A methionine sits on a helix of this molybdenum cofactor carrier from Geobacteraceae, with aspartates beside it and loops bearing proline and isoleucine nearby. That mix of charged and greasy surface was the site for a 120-residue nanobody.

The target sequence: MMLKKVISGGQTGVDRAGLDAAMDAGIPVGGCCPKGRKSEDGTIPDIYPLQELSTTQYHIRTEKNVVESDGTLILNKGPLTQGTKATYEYTQQHHKAYLIVQLDAEQMIDPAQVVRWIEGQQIRVLNVAGPRESKFPEGIYREASLYLGKVFSMLKEDH

The starting nanobody: QVQLQESGGGLVQAGGSLRLSCAASGSLSGLRAMGWYRQAPGKQRELVAAITKGGITYYANSVKGRFTISRDNAANTVYLQMNSLKPEDTAVYYCNVFFRNYSGKHKDYWGQGTQVTVSS

Co-folded model of the target and the binder:
């Protein structure tokens, strides 16, 4: 398997789903988090091996995760806003590979297409980003976890 | 709802070895990881080693190369092999089971703790 590591910022929602789905699939995880291991649900649990930065600012963590990955996978619903938009903008600024999966699209990119993108871009370190849990009344964590579980399961089955 | 049965602690001379075990039973759906934390007198509890449902391991820097965590998935039992023990490894070692629900909220279950004492 070419993919060696999944990283995120450790925030609720898509960030956490990426780490959890990767762990379930036996893929190493990492990434950067703000000083104090901050997230909207409190302190990020120690089980997530994230590098704590010296700053409390989320955007610095977000930029670092983009730059230190080979590509960024964004799972999104609705318009790109806030930290998810910032992630997209950082991929543009730094000329990094990206893919946006719009989970509420009529013809959503399927997991097999994501696998082909990962392989085609030769991604070894994948950054996962998207909205935090509180952005939606129904959340996004469960939906993202199921989607990413399929992606990572397909990658693992080839080995 | 979750029961943890720990064993394997004790007194050992520096350079010696111990093997801890922790068996989890009860309602185990949602289990993401198992492992050990330790707490020495006057110190905060710290993560020592963990192993995820998918088999990924994590170690504190202070124990890398000396400790090995492993898991028997069928028995929901985790083992910590502690080699080349040092006096600074002296602590109460707590088994930890980490759960996450469908909305991403977590819950930890803790064992009662097992004393490990390493004499010089």
């Amino acid at each position: 398997m070419m993919l060696k590591k999944v990283i995120s910022g450790g925030q609720t929602g898509v960030d956490r789903a990426g780490l959890d789905a990767a762990m379930d699939a036996g893929i190493p995880v990492g990434g950067c988090c703000p000083k104090g291991r901050k997230s909207e649900d409190g302190t990020i649990p120690d089980i997530y091996p994230l590098q704590e930065l010296s700053t409390t600012q989320y955007h610095i963590r977000t930029e670092k995760n983009v730059v230190e990955s080979d590509g960024t996978l964004i799972l999104n619903k609705g318009p790109l806003t806030q930290g998810t938009k910032a992630t997209y903008e950082y991929t543009q600024q730094h000329h990094k590979a990206y893919l946006i999966v719009q989970l509420d699209a009529e013809q959503m990119i399927d997991p097999a297409q994501v696998v082909r993108w990962i392989e085609g871009q030769q991604i070894r370190v994948l950054n996962v980003a998207g909205p935090r849990e509180s952005k939606f009344p129904e959340g996004i964590y469960r939906e993202a976890s199921l989607y990413l579980g399929k992606v990572f399961s397909m990658l693992k089955e080839d080995h | 709802q979750v029961q943890l049965q720990e064993s394997g602690g004790g007194l050992v001379q520096a350079g010696g070895s111990l093997r801890l075990s922790c068996a989890a039973s009860g309602s185990l759906s949602g289990l993401r990881a198992m492992g050990w934390y330790r707490q020495a007198p006057g110190k905060q509890r710290e993560l020592v080693a963990a192993i995820t449902k998918g088999g990924i391991t994590y170690y504190a820097n202070s124990v890398k190369g000396r400790f090995t965590i492993s898991r028997d998935n069928a028995a929901n039992t985790v083992y910590l092999q502690m080699n080349s023990l040092k006096p600074e490894d002296t602590a109460v070692y707590y088994c930890n089971v980490f759960f996450r629900n469908y909305s991403g909220k977590h819950k930890d279950y803790w064992g009662q703790g097992t004393q490990v004492t390493v004499s010089s």

Every structure and outcome here was computed, with no experimental confirmation. Each variant was made from the best design so far, called the parent. Substitutions are always in the nanobody, and numbering runs sequentially along each chain.

The first variant was K53S+Y58N+Y102F. In CDR2, Lys53 had grazed the target's Asp24 and Tyr58 had rested on Pro49, while Tyr102 in CDR3 brushed target Tyr141 and Arg142. Predicted binding rose sharply, and this became the parent. Ser53 and Asn58 made only light contact, but Phe102 settled against Arg142. The binder's Arg100 moved away from the like charge of target Arg16, gaining a salt bridge to Asp24 and a hydrogen bond to Tyr141. That rearrangement may explain the gain, though no single substitution can be credited.

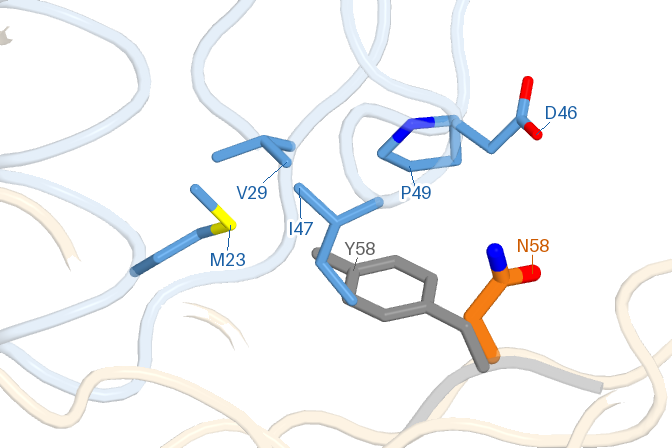
Y58N near target Asp46, Ile47 and Pro49, with the old side chain gray, the new one orange and target residues blue. Throughout, dashed lines are the polar contacts of just the one model drawn; the text follows the consensus of the predictions, so the two can differ.

S103G removed a CDR3 side chain that skimmed target Glu133 and Tyr141. Predicted affinity stood far below the parent's. Glycine kept those faint contacts, but the binder's Arg100 lost its bonds to Asp24 and Tyr141 and drifted back toward Arg16. A more flexible loop may have positioned it less well.

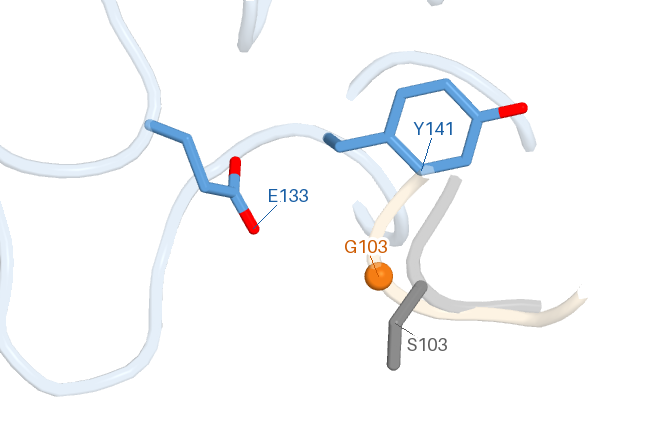
S103G beside target Glu133 and Tyr141.

Next door, G104L replaced a glycine that lightly touched target Tyr141. Carrying it, the nanobody was expected to be a much weaker binder. Leucine reached target Thr12 and Glu133, while the binder's Arg100 lost its hold on Asp20 and Tyr141, apparently a poor trade.

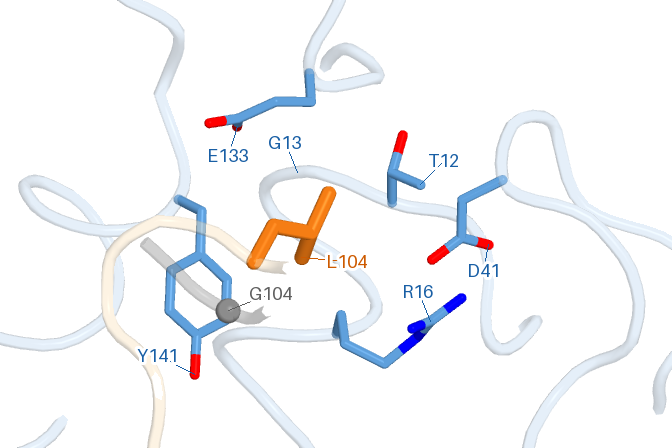
G104L among target Thr12, Glu133 and Tyr141.

F102I exchanged the ring lying against target Arg142 for a branched side chain. Computed affinity was greatly diminished. Isoleucine only grazed Tyr141 and Arg142, suggesting that a flat aromatic face suits the arginine better.

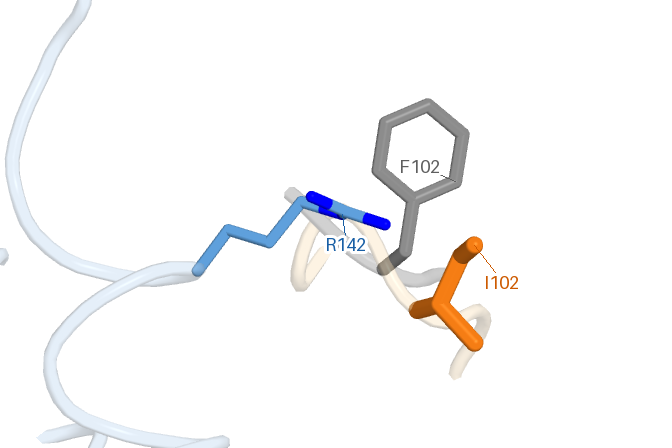
F102I next to target Arg142.

G54S added a hydroxyl side chain in CDR2, where glycine had brushed target Met23, Asp24 and Gly26. The predicted effect on affinity was beneficial, and the substitution was kept. Serine hydrogen-bonded to the backbone of Met23, which seems to have outweighed the packing lost by the binder's Ala33, Thr52 and Ile56.

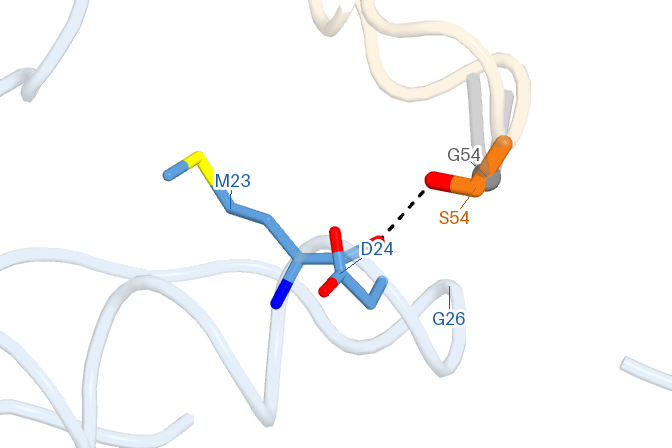
G54S with target Met23, Asp24 and Gly26.

N58D put a negative charge where asparagine lay loosely against target Asp46, Ile47 and Pro49. Modelled binding dropped steeply. The nanobody could not be placed reliably, so repulsion from Asp46 is only a plausible guess.

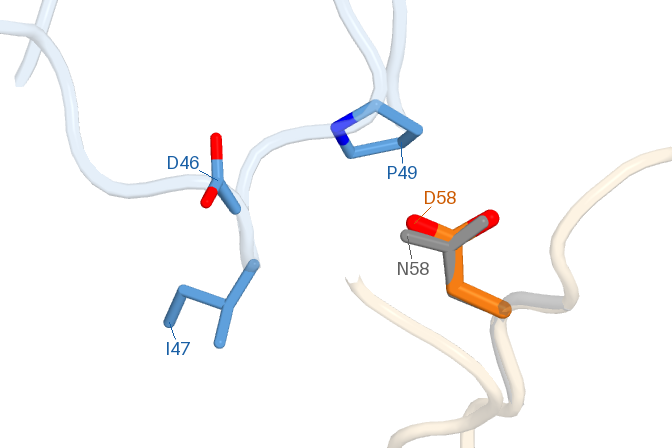
N58D laid onto the parent's pose, near target Asp46, Ile47 and Pro49.

R32K+S54G+R100K altered every CDR. Arg32 had grazed target Asp24, Ser54 had bonded to Met23, and Arg100 had engaged Asp20, Asp24 and Tyr141. Predicted affinity fell below that of the parent. Lys32 paired with Asp24, and Gly54 bonded to Met23 through its own backbone. Lys100 kept a salt bridge to Asp20 but sat near the target's positive Arg16. That could be a cost, although the substitutions' effects cannot be separated here.

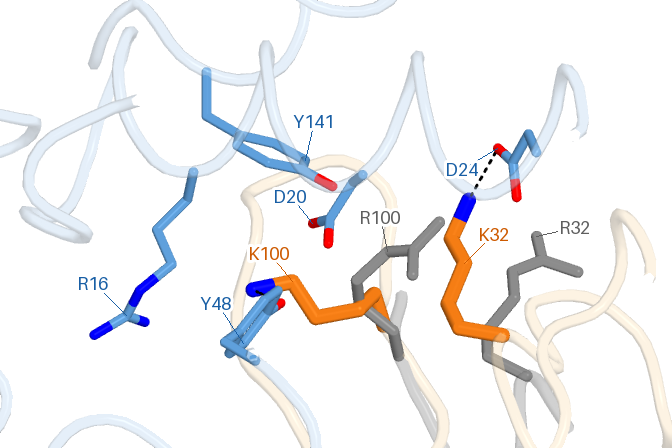
R100K and R32K with target Arg16, Asp20, Asp24, Tyr48 and Tyr141.

R100K alone changed the residue linking target Asp20, Asp24 and Tyr141. This variant was predicted to be a far weaker binder. Lysine held only Asp24, leaving Asp20 to the binder's Arg32. Its compact amine probably cannot span the partners that arginine's broad guanidinium group reaches.

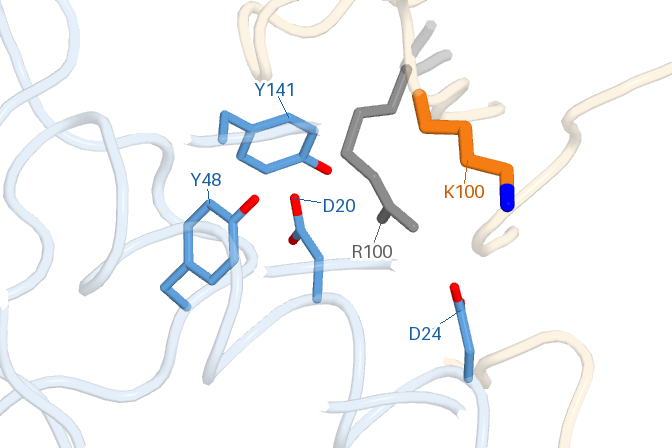
R100K facing target Asp20, Asp24, Tyr48 and Tyr141.

F98L replaced the CDR3 ring resting on target Pro45 and Ile47. Expected affinity was much reduced, and no dependable bound arrangement emerged. Leucine is also hydrophobic, but may cover too little of this patch.

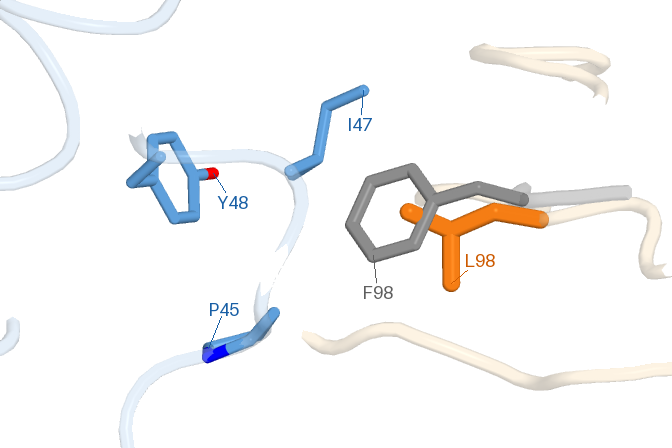
F98L by target Pro45, Ile47 and Tyr48.

I56V trimmed a CDR2 side chain that lay against target Gly26. Essentially no effect on affinity was predicted, and the parent stayed. Valine kept the Gly26 contact, so isoleucine's extra carbon seemed to contribute little.

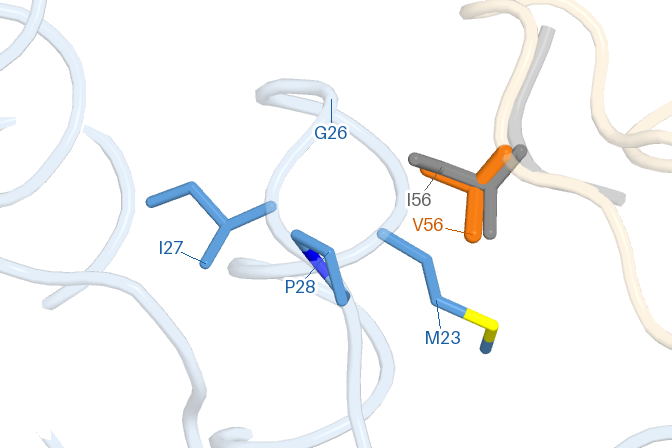
I56V alongside target Met23, Gly26, Ile27 and Pro28.

G104S placed a small polar side chain on the glycine skimming target Tyr141. Computed binding fell heavily, and the complex could not be modelled with confidence. Since both serine and leucine fared badly, the loop may need a backbone shape that glycine adopts most easily.

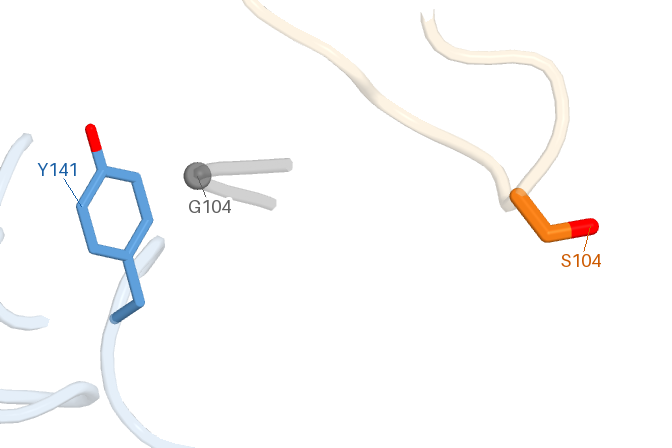
G104S laid onto the parent's pose, beside target Tyr141.

H106N removed a CDR3 ring that leaned on target Pro45. Predicted affinity ended up far below the parent's. Asparagine merely brushed Pro45 and Arg16, and the binder's Arg100 lost its bridge to Asp24. The histidine may both cover the proline and steady the loop.

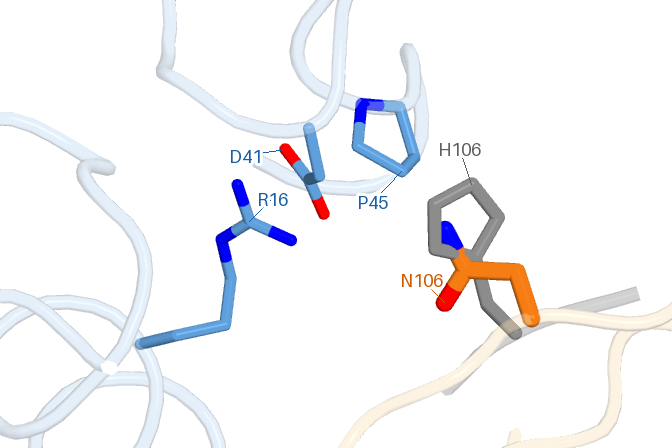
H106N near target Arg16, Asp41 and Pro45.

A33V enlarged a CDR1 residue that had no consistent target contact in the parent. With it, the nanobody was expected to bind much more weakly. Valine met target Ile47, and further contacts appeared elsewhere, so the contacts do not explain the loss.

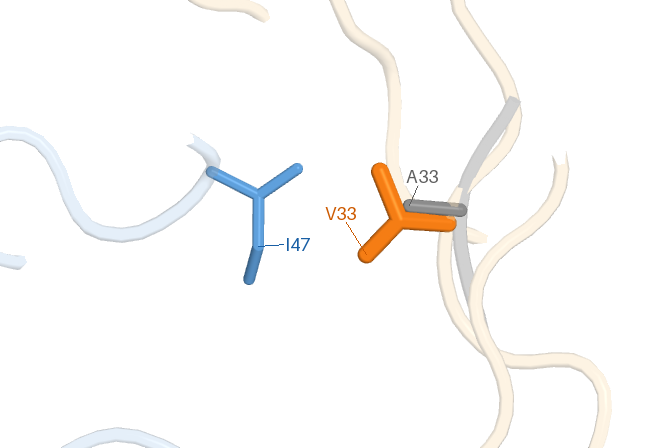
A33V next to target Ile47.

F102W offered a larger ring where phenylalanine, in this parent, only grazed target Tyr141 and Arg142. Modelled affinity was diminished, even though tryptophan pressed against Arg142. The contacts give no clear reason, though the bulkier ring may fit the loop less comfortably.

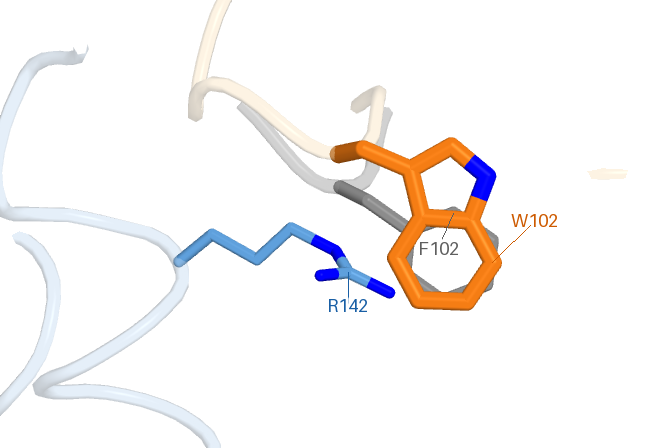
F102W beside target Arg142.

I56L moved the branch point of the side chain resting on target Gly26. The predicted effect was favorable, making this the new parent. Leucine spread across Met23, Gly26, Ile27 and Pro28, and the binder's Arg32 regained a salt bridge to Asp24. Leucine and isoleucine are the same size, so shape probably made the difference.

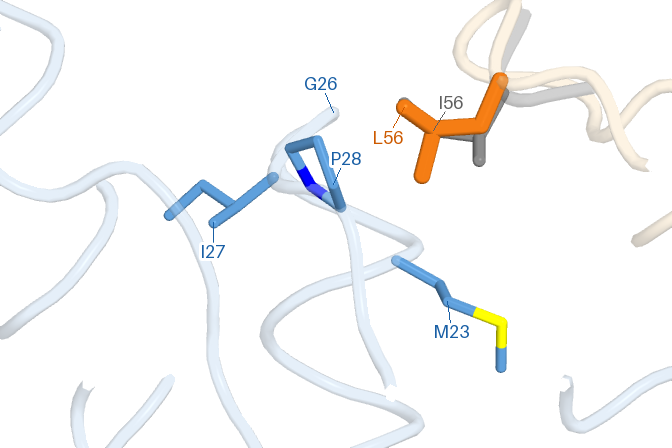
I56L with target Met23, Gly26, Ile27 and Pro28.

R100K came up again on this parent, where arginine still joined target Asp20, Asp24 and Tyr141. Predicted binding dropped sharply. Lysine again kept only Asp24 while the binder's Arg32 took up Asp20, further evidence that positive charge alone is not enough.

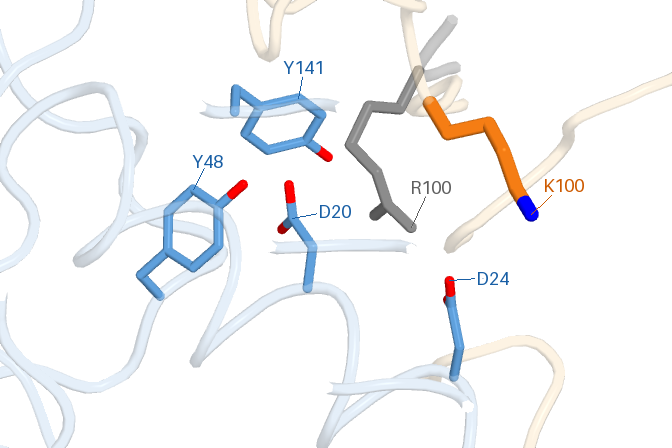
R100K in the Leu56 background, with target Asp20, Asp24, Tyr48 and Tyr141.

R32K made the same exchange in CDR1, at the arginine paired with target Asp24. Computed affinity stood about level with that of the parent, which was retained. Lysine preserved the salt bridge, and this simple pairing appears to accept either residue.

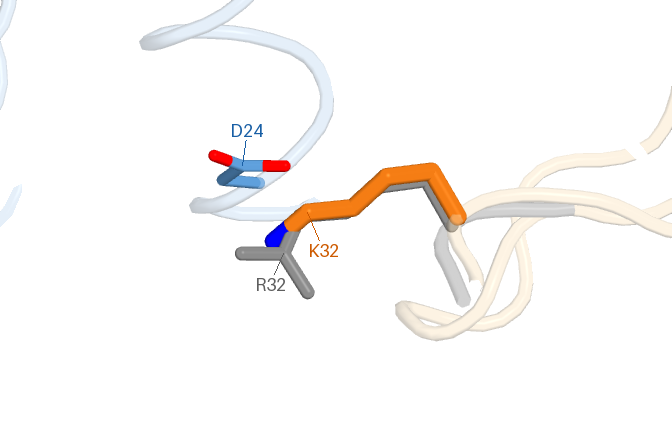
R32K opposite target Asp24.

L56F put a ring in place of the leucine covering target Met23, Gly26, Ile27 and Pro28. The result was predicted to be a far weaker binder. Phenylalanine touched Met23 and Val29 but left the rest of that patch, and the binder's Arg100 lost Asp24. New hydrogen bonds from Asn58 to the target's backbone did not compensate. The ring may have shifted how the nanobody sat.

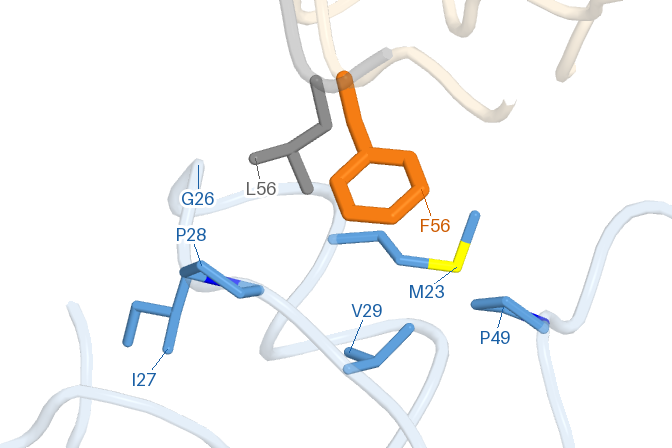
L56F among target Met23, Gly26, Ile27, Pro28 and Val29.

The best design overall was therefore K53S+G54S+I56L+Y58N+Y102F, with a confidently modelled interface and predicted binding far better than at the start.

Its sequence: QVQLQESGGGLVQAGGSLRLSCAASGSLSGLRAMGWYRQAPGKQRELVAAITSSGLTNYANSVKGRFTISRDNAANTVYLQMNSLKPEDTAVYYCNVFFRNFSGKHKDYWGQGTQVTVSS

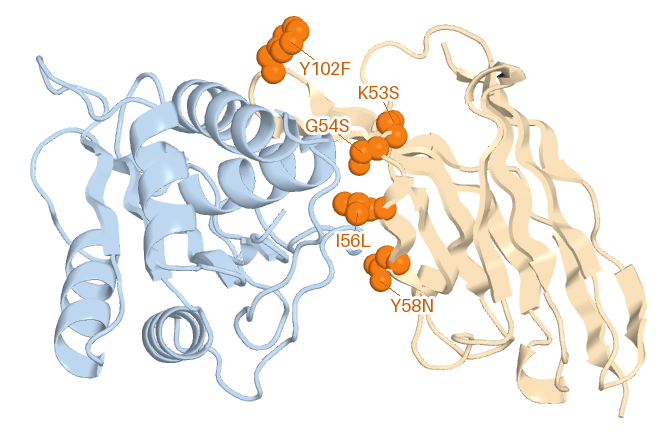
The final complex, with the target pale blue, the binder pale orange and side chains that differ from the start as orange spheres.

For this target, the predictions favored a binder with arginine at 100, bridging target Asp20 and Asp24 and hydrogen-bonding to Tyr141, supported by arginine or lysine at 32. They favored rings in CDR3: Phe98 on target Pro45 and Ile47, His106 on Pro45, and Phe102 on Arg142. In CDR2, they preferred Ser54 bonded to the target's Met23 backbone and Leu56 lying across that methionine and the adjoining loop.

They disfavored lysine at 100, non-aromatic replacements for the CDR3 rings, aspartate at 58, and the bulkier residues tried at 33, 56 and 102. Ser103 and Gly104 were best left alone despite hardly touching the target. New contacts did not reliably improve predicted binding, and they never made up for a loosened grip by the binder's Arg100.